# Mutating a minibinder against an Akkermansia putative peptidoglycan-binding protein

The starting design was a helical, 63-residue minibinder modelled against a putative peptidoglycan-binding domain-containing protein from Akkermansia. The target sequence may represent a single domain.

Target: MSTIEQKRNMGRAIVNFEARRDKNGHLAVYRMPAGDGGGEYEVAGINNGYHPGKARQLRNLIEAGQYEQAEREAADYIVEYTASAGAWLAGMGAVPEFYLRDTCFNAGPGGAARVLQMAVGAAVDGKVGPKTLDALSRYFRQHGSRGLLDALHVARWDYMEEKASRPSKKQFWKGWQNRMNNALKVAATI

Starting design: MSKDFKELLKKIQEMVKKGTPEYADKFGEYFNKFKELKKKGLLPEKYKNLNFTEFVKKVKEEL

Structure prediction before any mutation:
């Protein structure tokens, strides 16, 4: 079971992947282009289209100059949002847990479920039930935390590559590759 | 064994010795080449049925 401090570190790492920062290194409100989907602005990847209450709280904190509190609130929210990924990997090490939480924030809980299922050879239906958890347990026993991390990375790569094969998504592929590689590097140091 | 596979194998061997940061920076290049060679039937017999994770692990064991 990951500790509260380990979870906070995971949240802070994801904030660092997502954050737009001003010249002083503080979290900034990023105004998204019209038609970008998911809202008008975001803070640390938390946009007001999908997360209207939290995005407004973070914006208010930044406008009031409460940058350290904005950092903590964004990180804590990301840990909460990715809680299902944490629960699925409970007891399997902080390293693969962080990687799947990042997948969950980047691709949603349904995407994280599918990536997990691909990684462990379960039926890929996006629903983490007893059959998926049994496959995960067997995979973890055979390959350990590092083996699970590597399998998640391969699966996420294939998952995101398939999404990028769609003409409307092709432009995001390089950025998605960079995110996955950066997540792997950070996971190895958690 | 093809020239392209020999080059990939050498790069994987060097990367395994250096560790995770180098592996992460080069992952896409090597994984894509591995998938390409597998699709073309250009992987040696001992690797042809392995996925990329198993391939890298086997290369590490063989060092």
């Amino acid at each position: 079971m990951s500790t509260i401090e380990q979870k906070r570190n995971m949240g802070r790492a994801i904030v660092n992947f997502e954050a737009r920062r001003d010249k002083n290194g503080h979290l900034a409100v990023y105004r998204m282009p019209a038609g970008d989907g998911g809202g008008e602005y975001e803070v640390a990847g938390i946009n007001n289209g999908y997360h209207p209450g939290k995005a407004r709280q973070l914006r208010n904190l930044i406008e009031a100059g409460q940058y350290e509190q904005a950092e903590r609130e964004a990180a804590d929210y990301i840990v909460e949002y990715t809680a299902s990924a944490g629960a699925w990997l409970a007891g399997m090490g902080a390293v693969p847990e962080f990687y799947l939480r990042d997948t969950c924030f980047n691709a949603g809980p349904g995407g994280a479920a599918r990536v997990l299922q691909m990684a462990v050879g379960a039926a890929v239906d996006g629903k983490v039930g007893p059959k998926t958890l049994d496959a995960l347990s067997r995979y973890f026993r055979q390959h350990g935390s590092r083996g699970l991390l590597d399998a998640l990375h391969v699966a996420r790569w294939d998952y995101m590559e398939e999404k990028a094969s769609r003409p409307s998504k092709k432009q995001f592929w390089k950025g998605w590759q960079n995110r996955m590689n950066n997540a792997l590097k950070v996971a190895a140091t958690i | 064994m093809s020239k392209d596979f020999k080059e990939l194998l050498k790069k994987i061997q060097e990367m395994v010795k250096k560790g995770t940061p180098e592996y992460a920076d080069k992952f896409g290049e090597y994984f894509n080449k591995f998938k390409e060679l597998k699709k073309k039937g250009l992987l040696p017999e001992k690797y042809k049925n392995l996925n990329f994770t198993e391939f890298v692990k086997k290369v590490k064991e063989e060092l």

On the binder's second helix, Phe27 and Phe31 lay against a target patch formed by His153, Val154 and Trp157, while Lys35 made salt bridges to the target's Asp158 and Glu161. The preceding binder loop, from Thr20 to Asp25, reached the target's Arg146, Asn181, Leu184, Lys185 and Ala188. From the third helix, Thr53 rested on the target's Asp150.

All structures and binding outcomes here were computed, and none was measured. Each variant was built on and compared with the template, the best design up to that point. Residues numbered above 100 belong to the target, and all others to the binder.

## Phenylalanine 27 to arginine and phenylalanine 31 to tyrosine

This variant was predicted to bind far worse. Both phenylalanines had packed against Val154 and Trp157, and the new side chains yielded no reliable model of the complex. Burying a charge or a hydroxyl there was probably costly, though the two effects could not be separated.

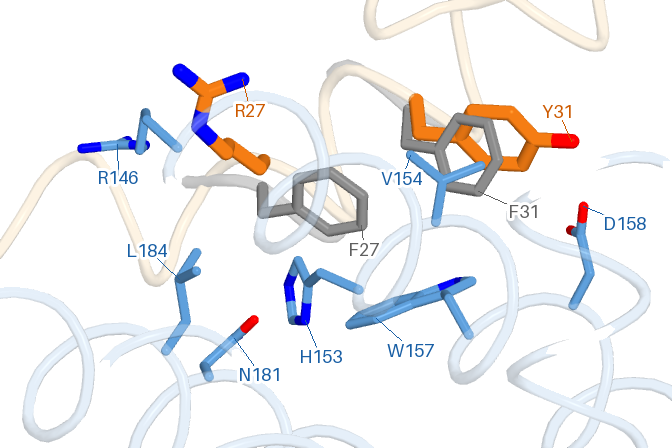
Arg27 and Tyr31 overlaid on the template's pose near His153, Val154, Trp157 and Asp158, with old side chains gray, new ones orange and target residues blue. Throughout, dashed lines are the polar contacts of just the one model drawn; the text counts only contacts that most of the models share.

## Lysine 35 to tyrosine and lysine 57 to serine

Together, these mutations were expected to hurt badly. Lys35 had paired with Asp158 and Glu161, whereas Lys57 only grazed His143. Tyrosine cannot form those salt bridges, a plausible explanation, but neither mutation was tried alone and the variant's placement was uncertain.

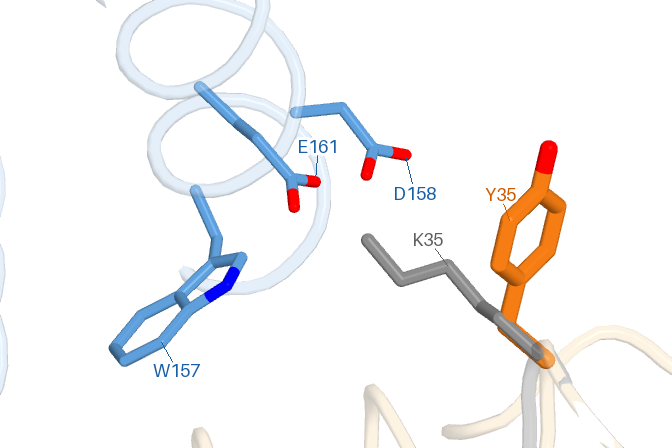
Lysine 35 to tyrosine, overlaid on the template's pose beside Trp157, Asp158 and Glu161.

## Alanine 24 to leucine and lysine 57 to tyrosine

A large loss of affinity was predicted for this pair. Ala24 had sat against Lys185, with its backbone hydrogen-bonded to Asn181, while Lys57 lay at the fringe. Leucine may have crowded the loop, although no dependable pose emerged to show which mutation mattered.

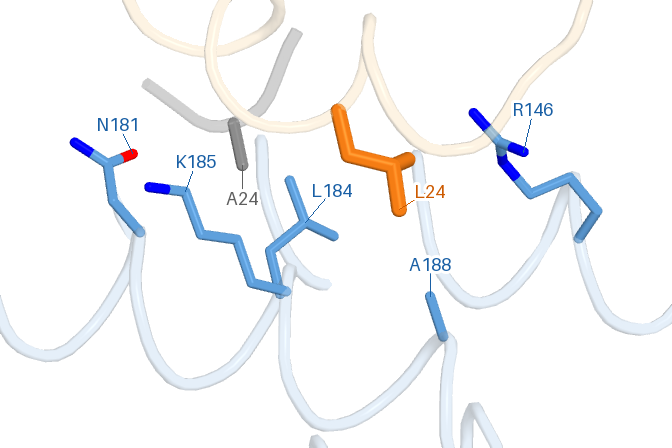
Alanine 24 to leucine, with Asn181, Leu184 and Lys185.

## Phenylalanine 27 to asparagine and phenylalanine 31 to tyrosine

Predicted binding was again much worse, and the binder could not be placed with confidence. Asparagine is small and polar, so it probably could not replace a ring covering His153, Val154 and Trp157. The tyrosine's share of the loss remained unknown.

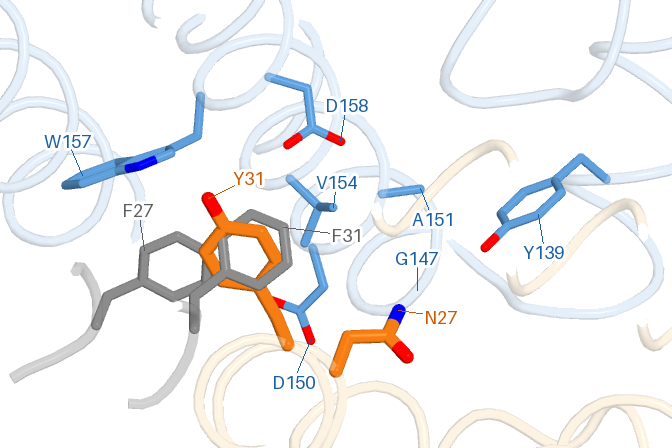
Asn27 and Tyr31, with target residues including Asp150, Val154, Trp157 and Asp158.

## Alanine 24 to tyrosine and threonine 53 to lysine

These mutations were expected to reduce affinity sharply. They put a bulky ring where alanine had nestled by Asn181 and Lys185, and a long, charged chain where threonine had touched Asp150. Either could have disturbed the fit, and no convincing complex was obtained.

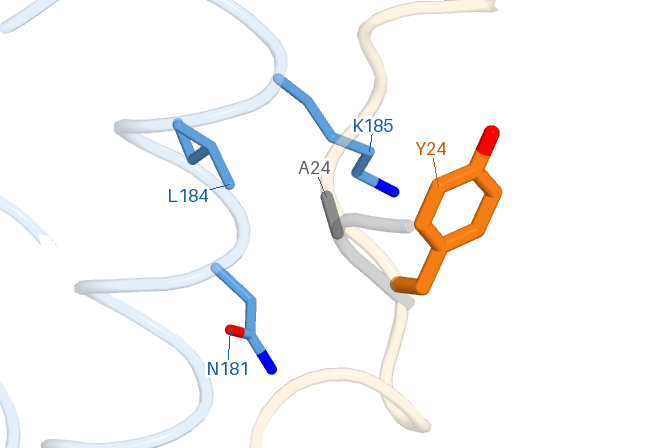
Alanine 24 to tyrosine, overlaid on the template's pose near Asn181, Leu184 and Lys185.

## Glutamate 45 to aspartate

This mutation was expected to help, and the variant became the template. Neither side chain made lasting contact with the target from this loop position, so the contacts did not explain the gain.

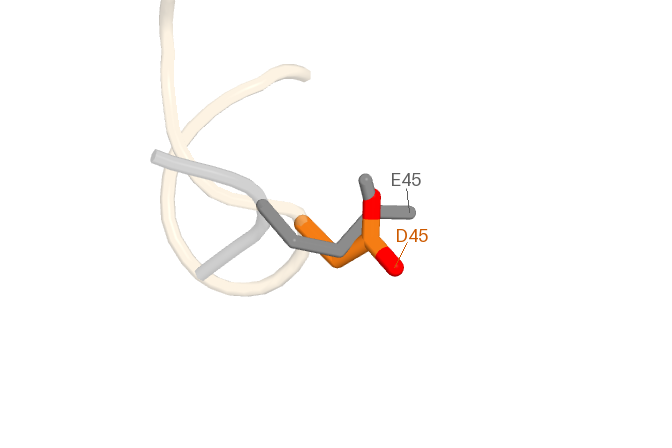
Glutamate 45 to aspartate, with no target residue near enough to draw.

## Phenylalanine 52 to valine

Valine left predicted affinity about the same and was not kept. At the start of the third helix, phenylalanine had brushed Val154, and valine brushed both Val154 and Asp158. The binder shifted, with Thr20 leaving Arg146 and Ala188 to hydrogen-bond with Asp150, and Tyr23 leaving Leu184. These changes apparently balanced out.

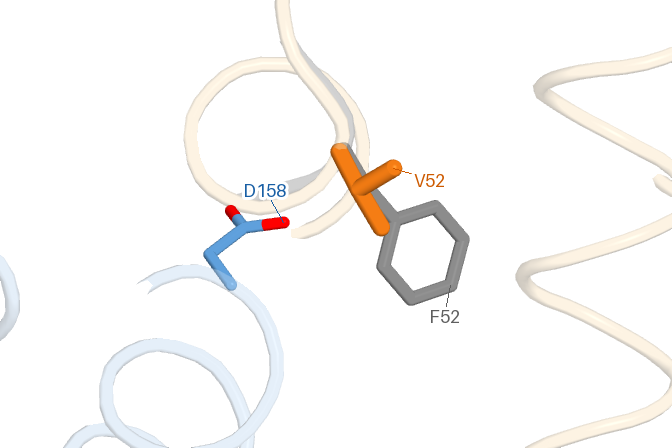
Phenylalanine 52 to valine beside Asp158, with the old binder overlaid on the new pose.

## Alanine 24 to leucine

On its own, leucine was predicted to bind far worse, with no trustworthy pose. Alanine had packed against Asn181 and Lys185 while its backbone bonded to Asn181. Such a close approach probably left no room for a larger side chain, consistent with both earlier variants at this position.

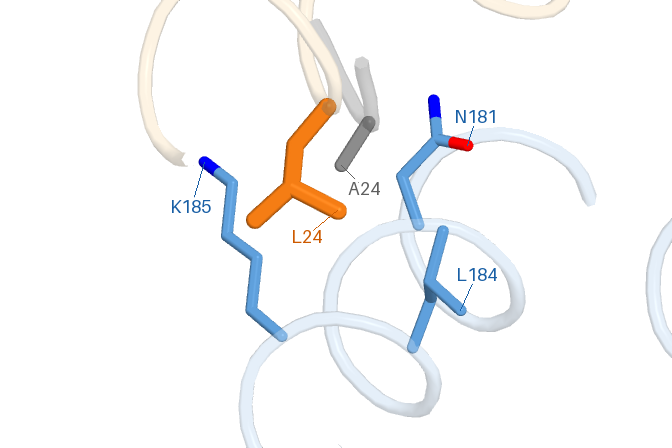
Alanine 24 to leucine, overlaid on the template's pose by Asn181, Leu184 and Lys185.

## Phenylalanine 27 to methionine and phenylalanine 52 to histidine

This pair was expected to enhance affinity greatly, and both mutations entered the template. Met27 kept the packing on His153 and Trp157 but lost Val154. Where Phe52 had hardly reached the target, His52 packed on Asp158 and hydrogen-bonded to it through both side chain and backbone.

The binder shifted much as it had with valine, bringing Thr20 onto Asp150, so that movement alone seemed an unlikely explanation. Histidine suits an acidic neighbour because its ring can donate a hydrogen bond, but this variant could not divide the credit.

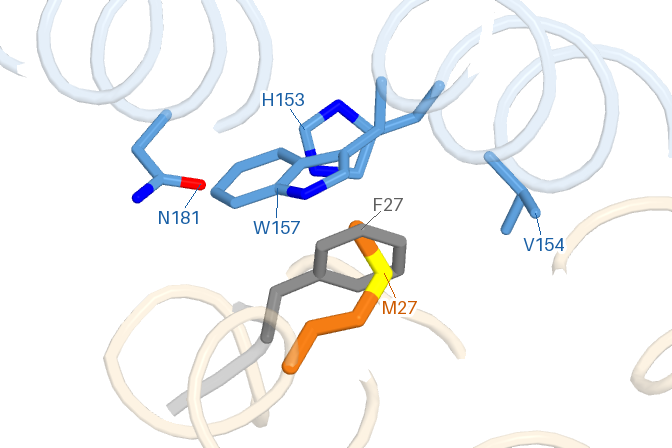
Phenylalanine 27 to methionine, with His153, Val154, Trp157 and Asn181.

## Histidine 52 to aspartate

Aspartate was expected to hurt, so histidine stayed. The bonds to Asp158 gave way to a negative charge close to both Asp158 and Glu161, which presumably repelled it.

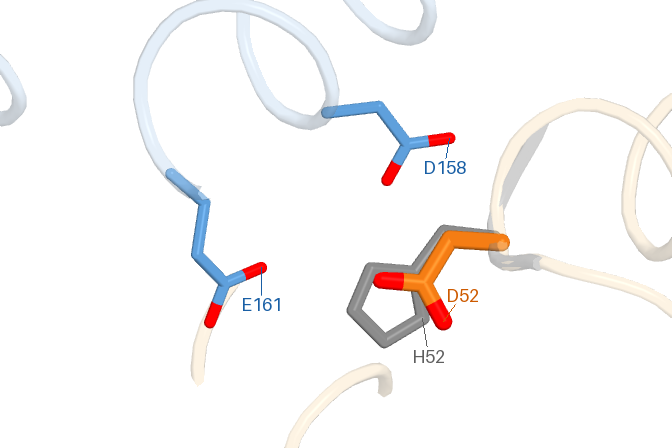
Histidine 52 to aspartate, facing Asp158 and Glu161.

## Glycine 19 to alanine

Adding this methyl group was predicted to weaken binding severely. Gly19 had only skimmed Asp150, yet the variant had no reliable docking position. The loop may have needed a backbone shape that glycine adopts easily, or lacked space beside Thr20.

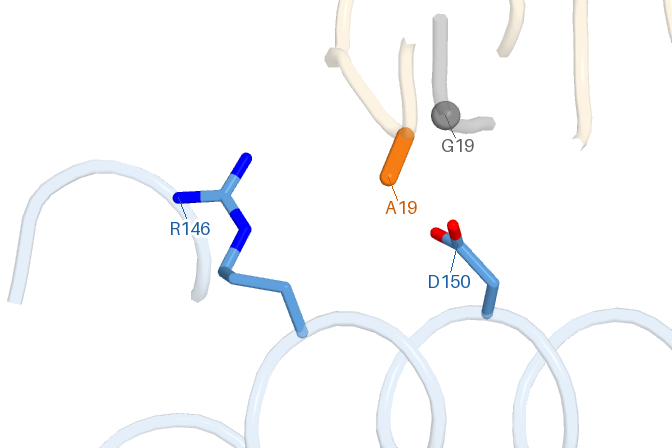
Glycine 19 to alanine, near Arg146 and Asp150.

## Methionine 27 to phenylalanine

Restoring phenylalanine made little difference to predicted binding, and methionine was retained. The ring regained Val154 alongside His153 and Trp157. Meanwhile Thr20 traded His153 for Leu184, and Ala24 packed on Lys185. Since either hydrophobic residue served here, the earlier large gain most likely came from His52.

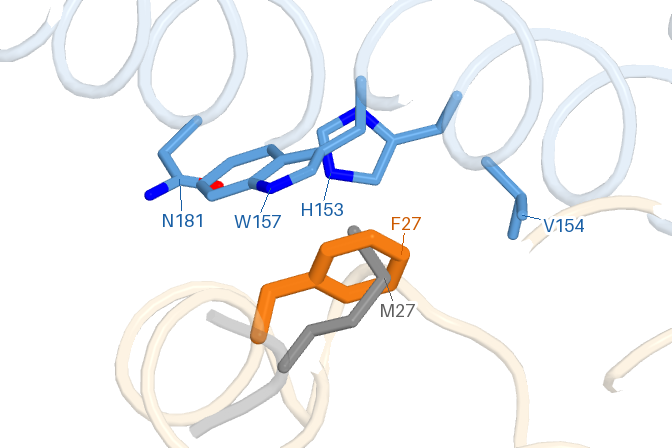
Methionine 27 to phenylalanine, with His153, Val154, Trp157 and Asn181.

## Asparagine 51 to alanine

A steep drop in affinity was expected from this mutation. Asn51, just before the third helix, had packed on Asp158, and alanine left the pose unresolved. Asparagine may have supported both that contact and the turn positioning His52.

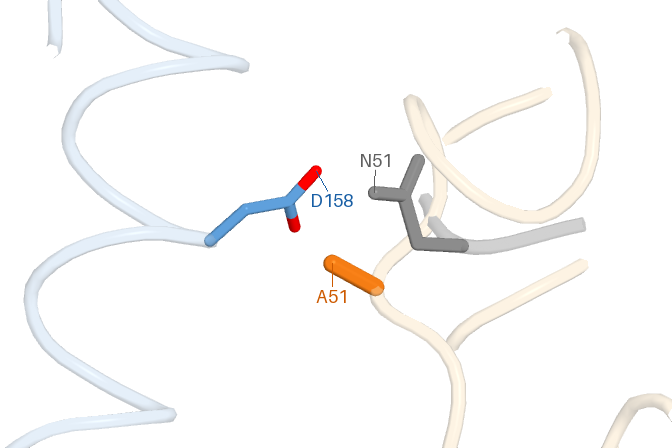
Asparagine 51 to alanine, beside Asp158.

## Asparagine 51 to tyrosine and lysine 60 to glutamine

The variant was predicted to bind much worse, without a credible complex. Asn51 had rested on Asp158, and Lys60 on His143. Given the alanine result, losing asparagine was a likely cause, though glutamine's effect was not isolated.

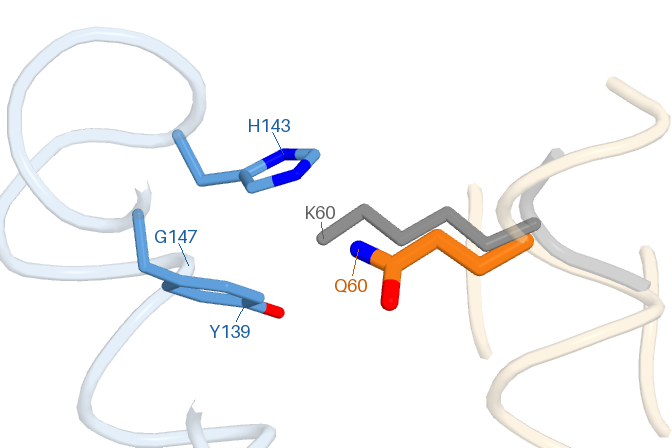
Lysine 60 to glutamine, overlaid on the template's pose near Tyr139, His143 and Gly147.

## Lysine 60 to glutamate

With glutamate, the design was predicted to bind better and became the template. Lysine had packed on His143 from the third helix, whereas glutamate only lightly touched Tyr139 and His143. Elsewhere, Lys57 gained a hydrogen bond to the backbone of Ala119, and Ala24 packed on Lys185. The benefit may therefore have been indirect, through better seating of the binder.

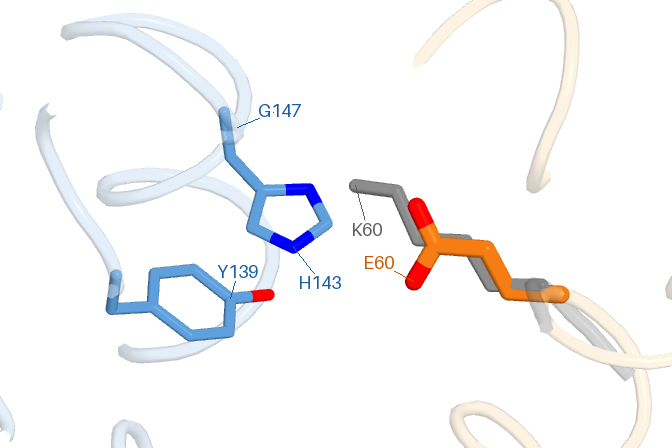
Lysine 60 to glutamate, with Tyr139, His143 and Gly147.

## Methionine 27 to glutamine

Glutamine was expected to hurt greatly, and its pose was uncertain. It resembles methionine in length but brings a polar amide to the site that had packed on His153 and Trp157. Together with the arginine and asparagine variants, this suggested a need for a hydrophobic side chain.

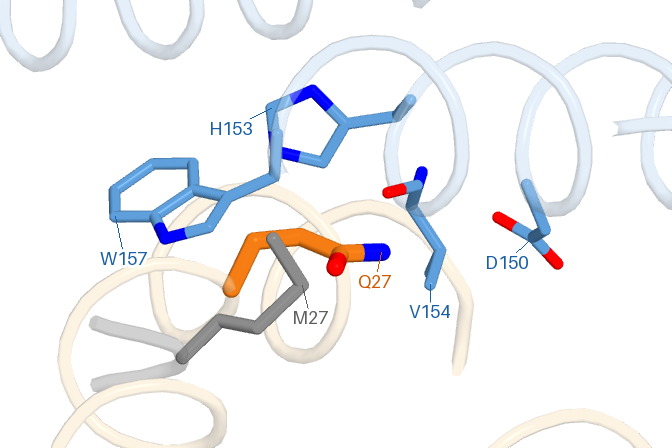
Methionine 27 to glutamine, overlaid on the template's pose by His153, Val154 and Trp157.

## Aspartate 25 to glutamine

Predicted affinity fell sharply with this mutation. Asp25 had formed a salt bridge with Lys185, which neutral glutamine cannot reproduce. The model no longer settled on a clear pose, suggesting that the charge pair helped anchor the loop.

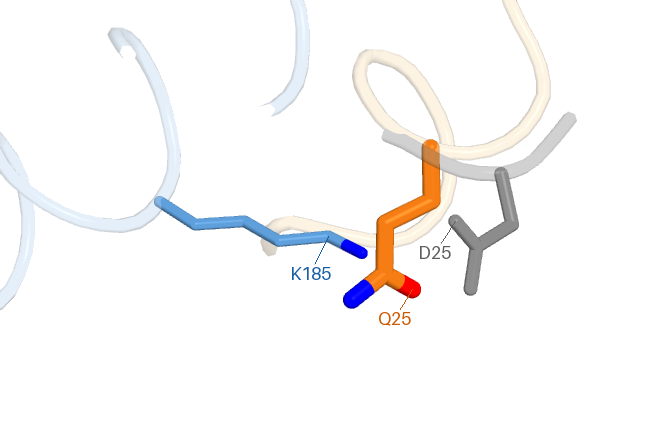
Aspartate 25 to glutamine, overlaid on the template's pose next to Lys185.

## Methionine 27 to phenylalanine and glycine 28 to serine

This combination was predicted to bind far worse and was dropped. Unlike Met27, Phe27 missed Trp157, packing on His153, Val154 and Leu184. Ser28 grazed Asn181 as well as Trp157, which glycine had barely reached. His52 switched a hydrogen bond from Glu161 to Asp158, and new contacts by Pro21 and Thr53 did not compensate. Because phenylalanine had been tolerated on the previous template, crowding by serine near Trp157 was the likelier cause.

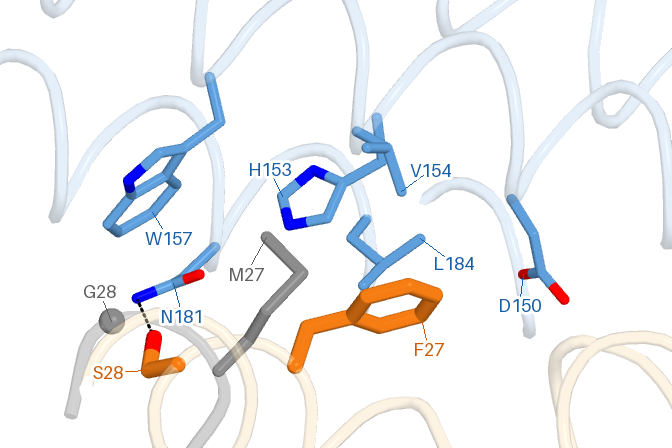
Phe27 and Ser28, with His153, Val154, Trp157, Asn181 and Leu184.

## The resulting design and the target's preferences

The best design carried phenylalanine 27 to methionine, glutamate 45 to aspartate, phenylalanine 52 to histidine and lysine 60 to glutamate. It was predicted to bind far better than the start, with a confidently modelled interface.

Final design: MSKDFKELLKKIQEMVKKGTPEYADKMGEYFNKFKELKKKGLLPDKYKNLNHTEFVKKVEEEL

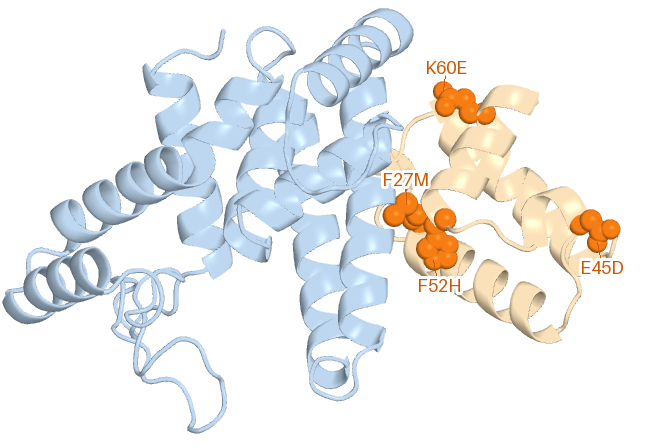
The final complex, with the target pale blue, the binder pale orange and the mutated side chains as orange spheres.

The predictions favored hydrophobic cover for the target's His153, Val154 and Trp157. Methionine or phenylalanine served at binder position 27, alongside Phe31, which was never changed alone. The target's acidic Asp158 and Glu161 were best met by hydrogen-bond donors and positive charge, supplied by Asn51, His52, Thr53 and Lys35.

In the binder's loop, the models favored glycine at 19, a small residue at 24 and an acid at 25 to pair with the target's Lys185, while Thr20 bonded to Asp150. Aspartate at 45 and glutamate at 60 were also preferred, for less clear reasons.

The changes to avoid, according to these predictions, were polar side chains at 27, negative charge at 52, replacing Asn51, neutralizing Asp25, and adding bulk at 19, 24 or probably 28.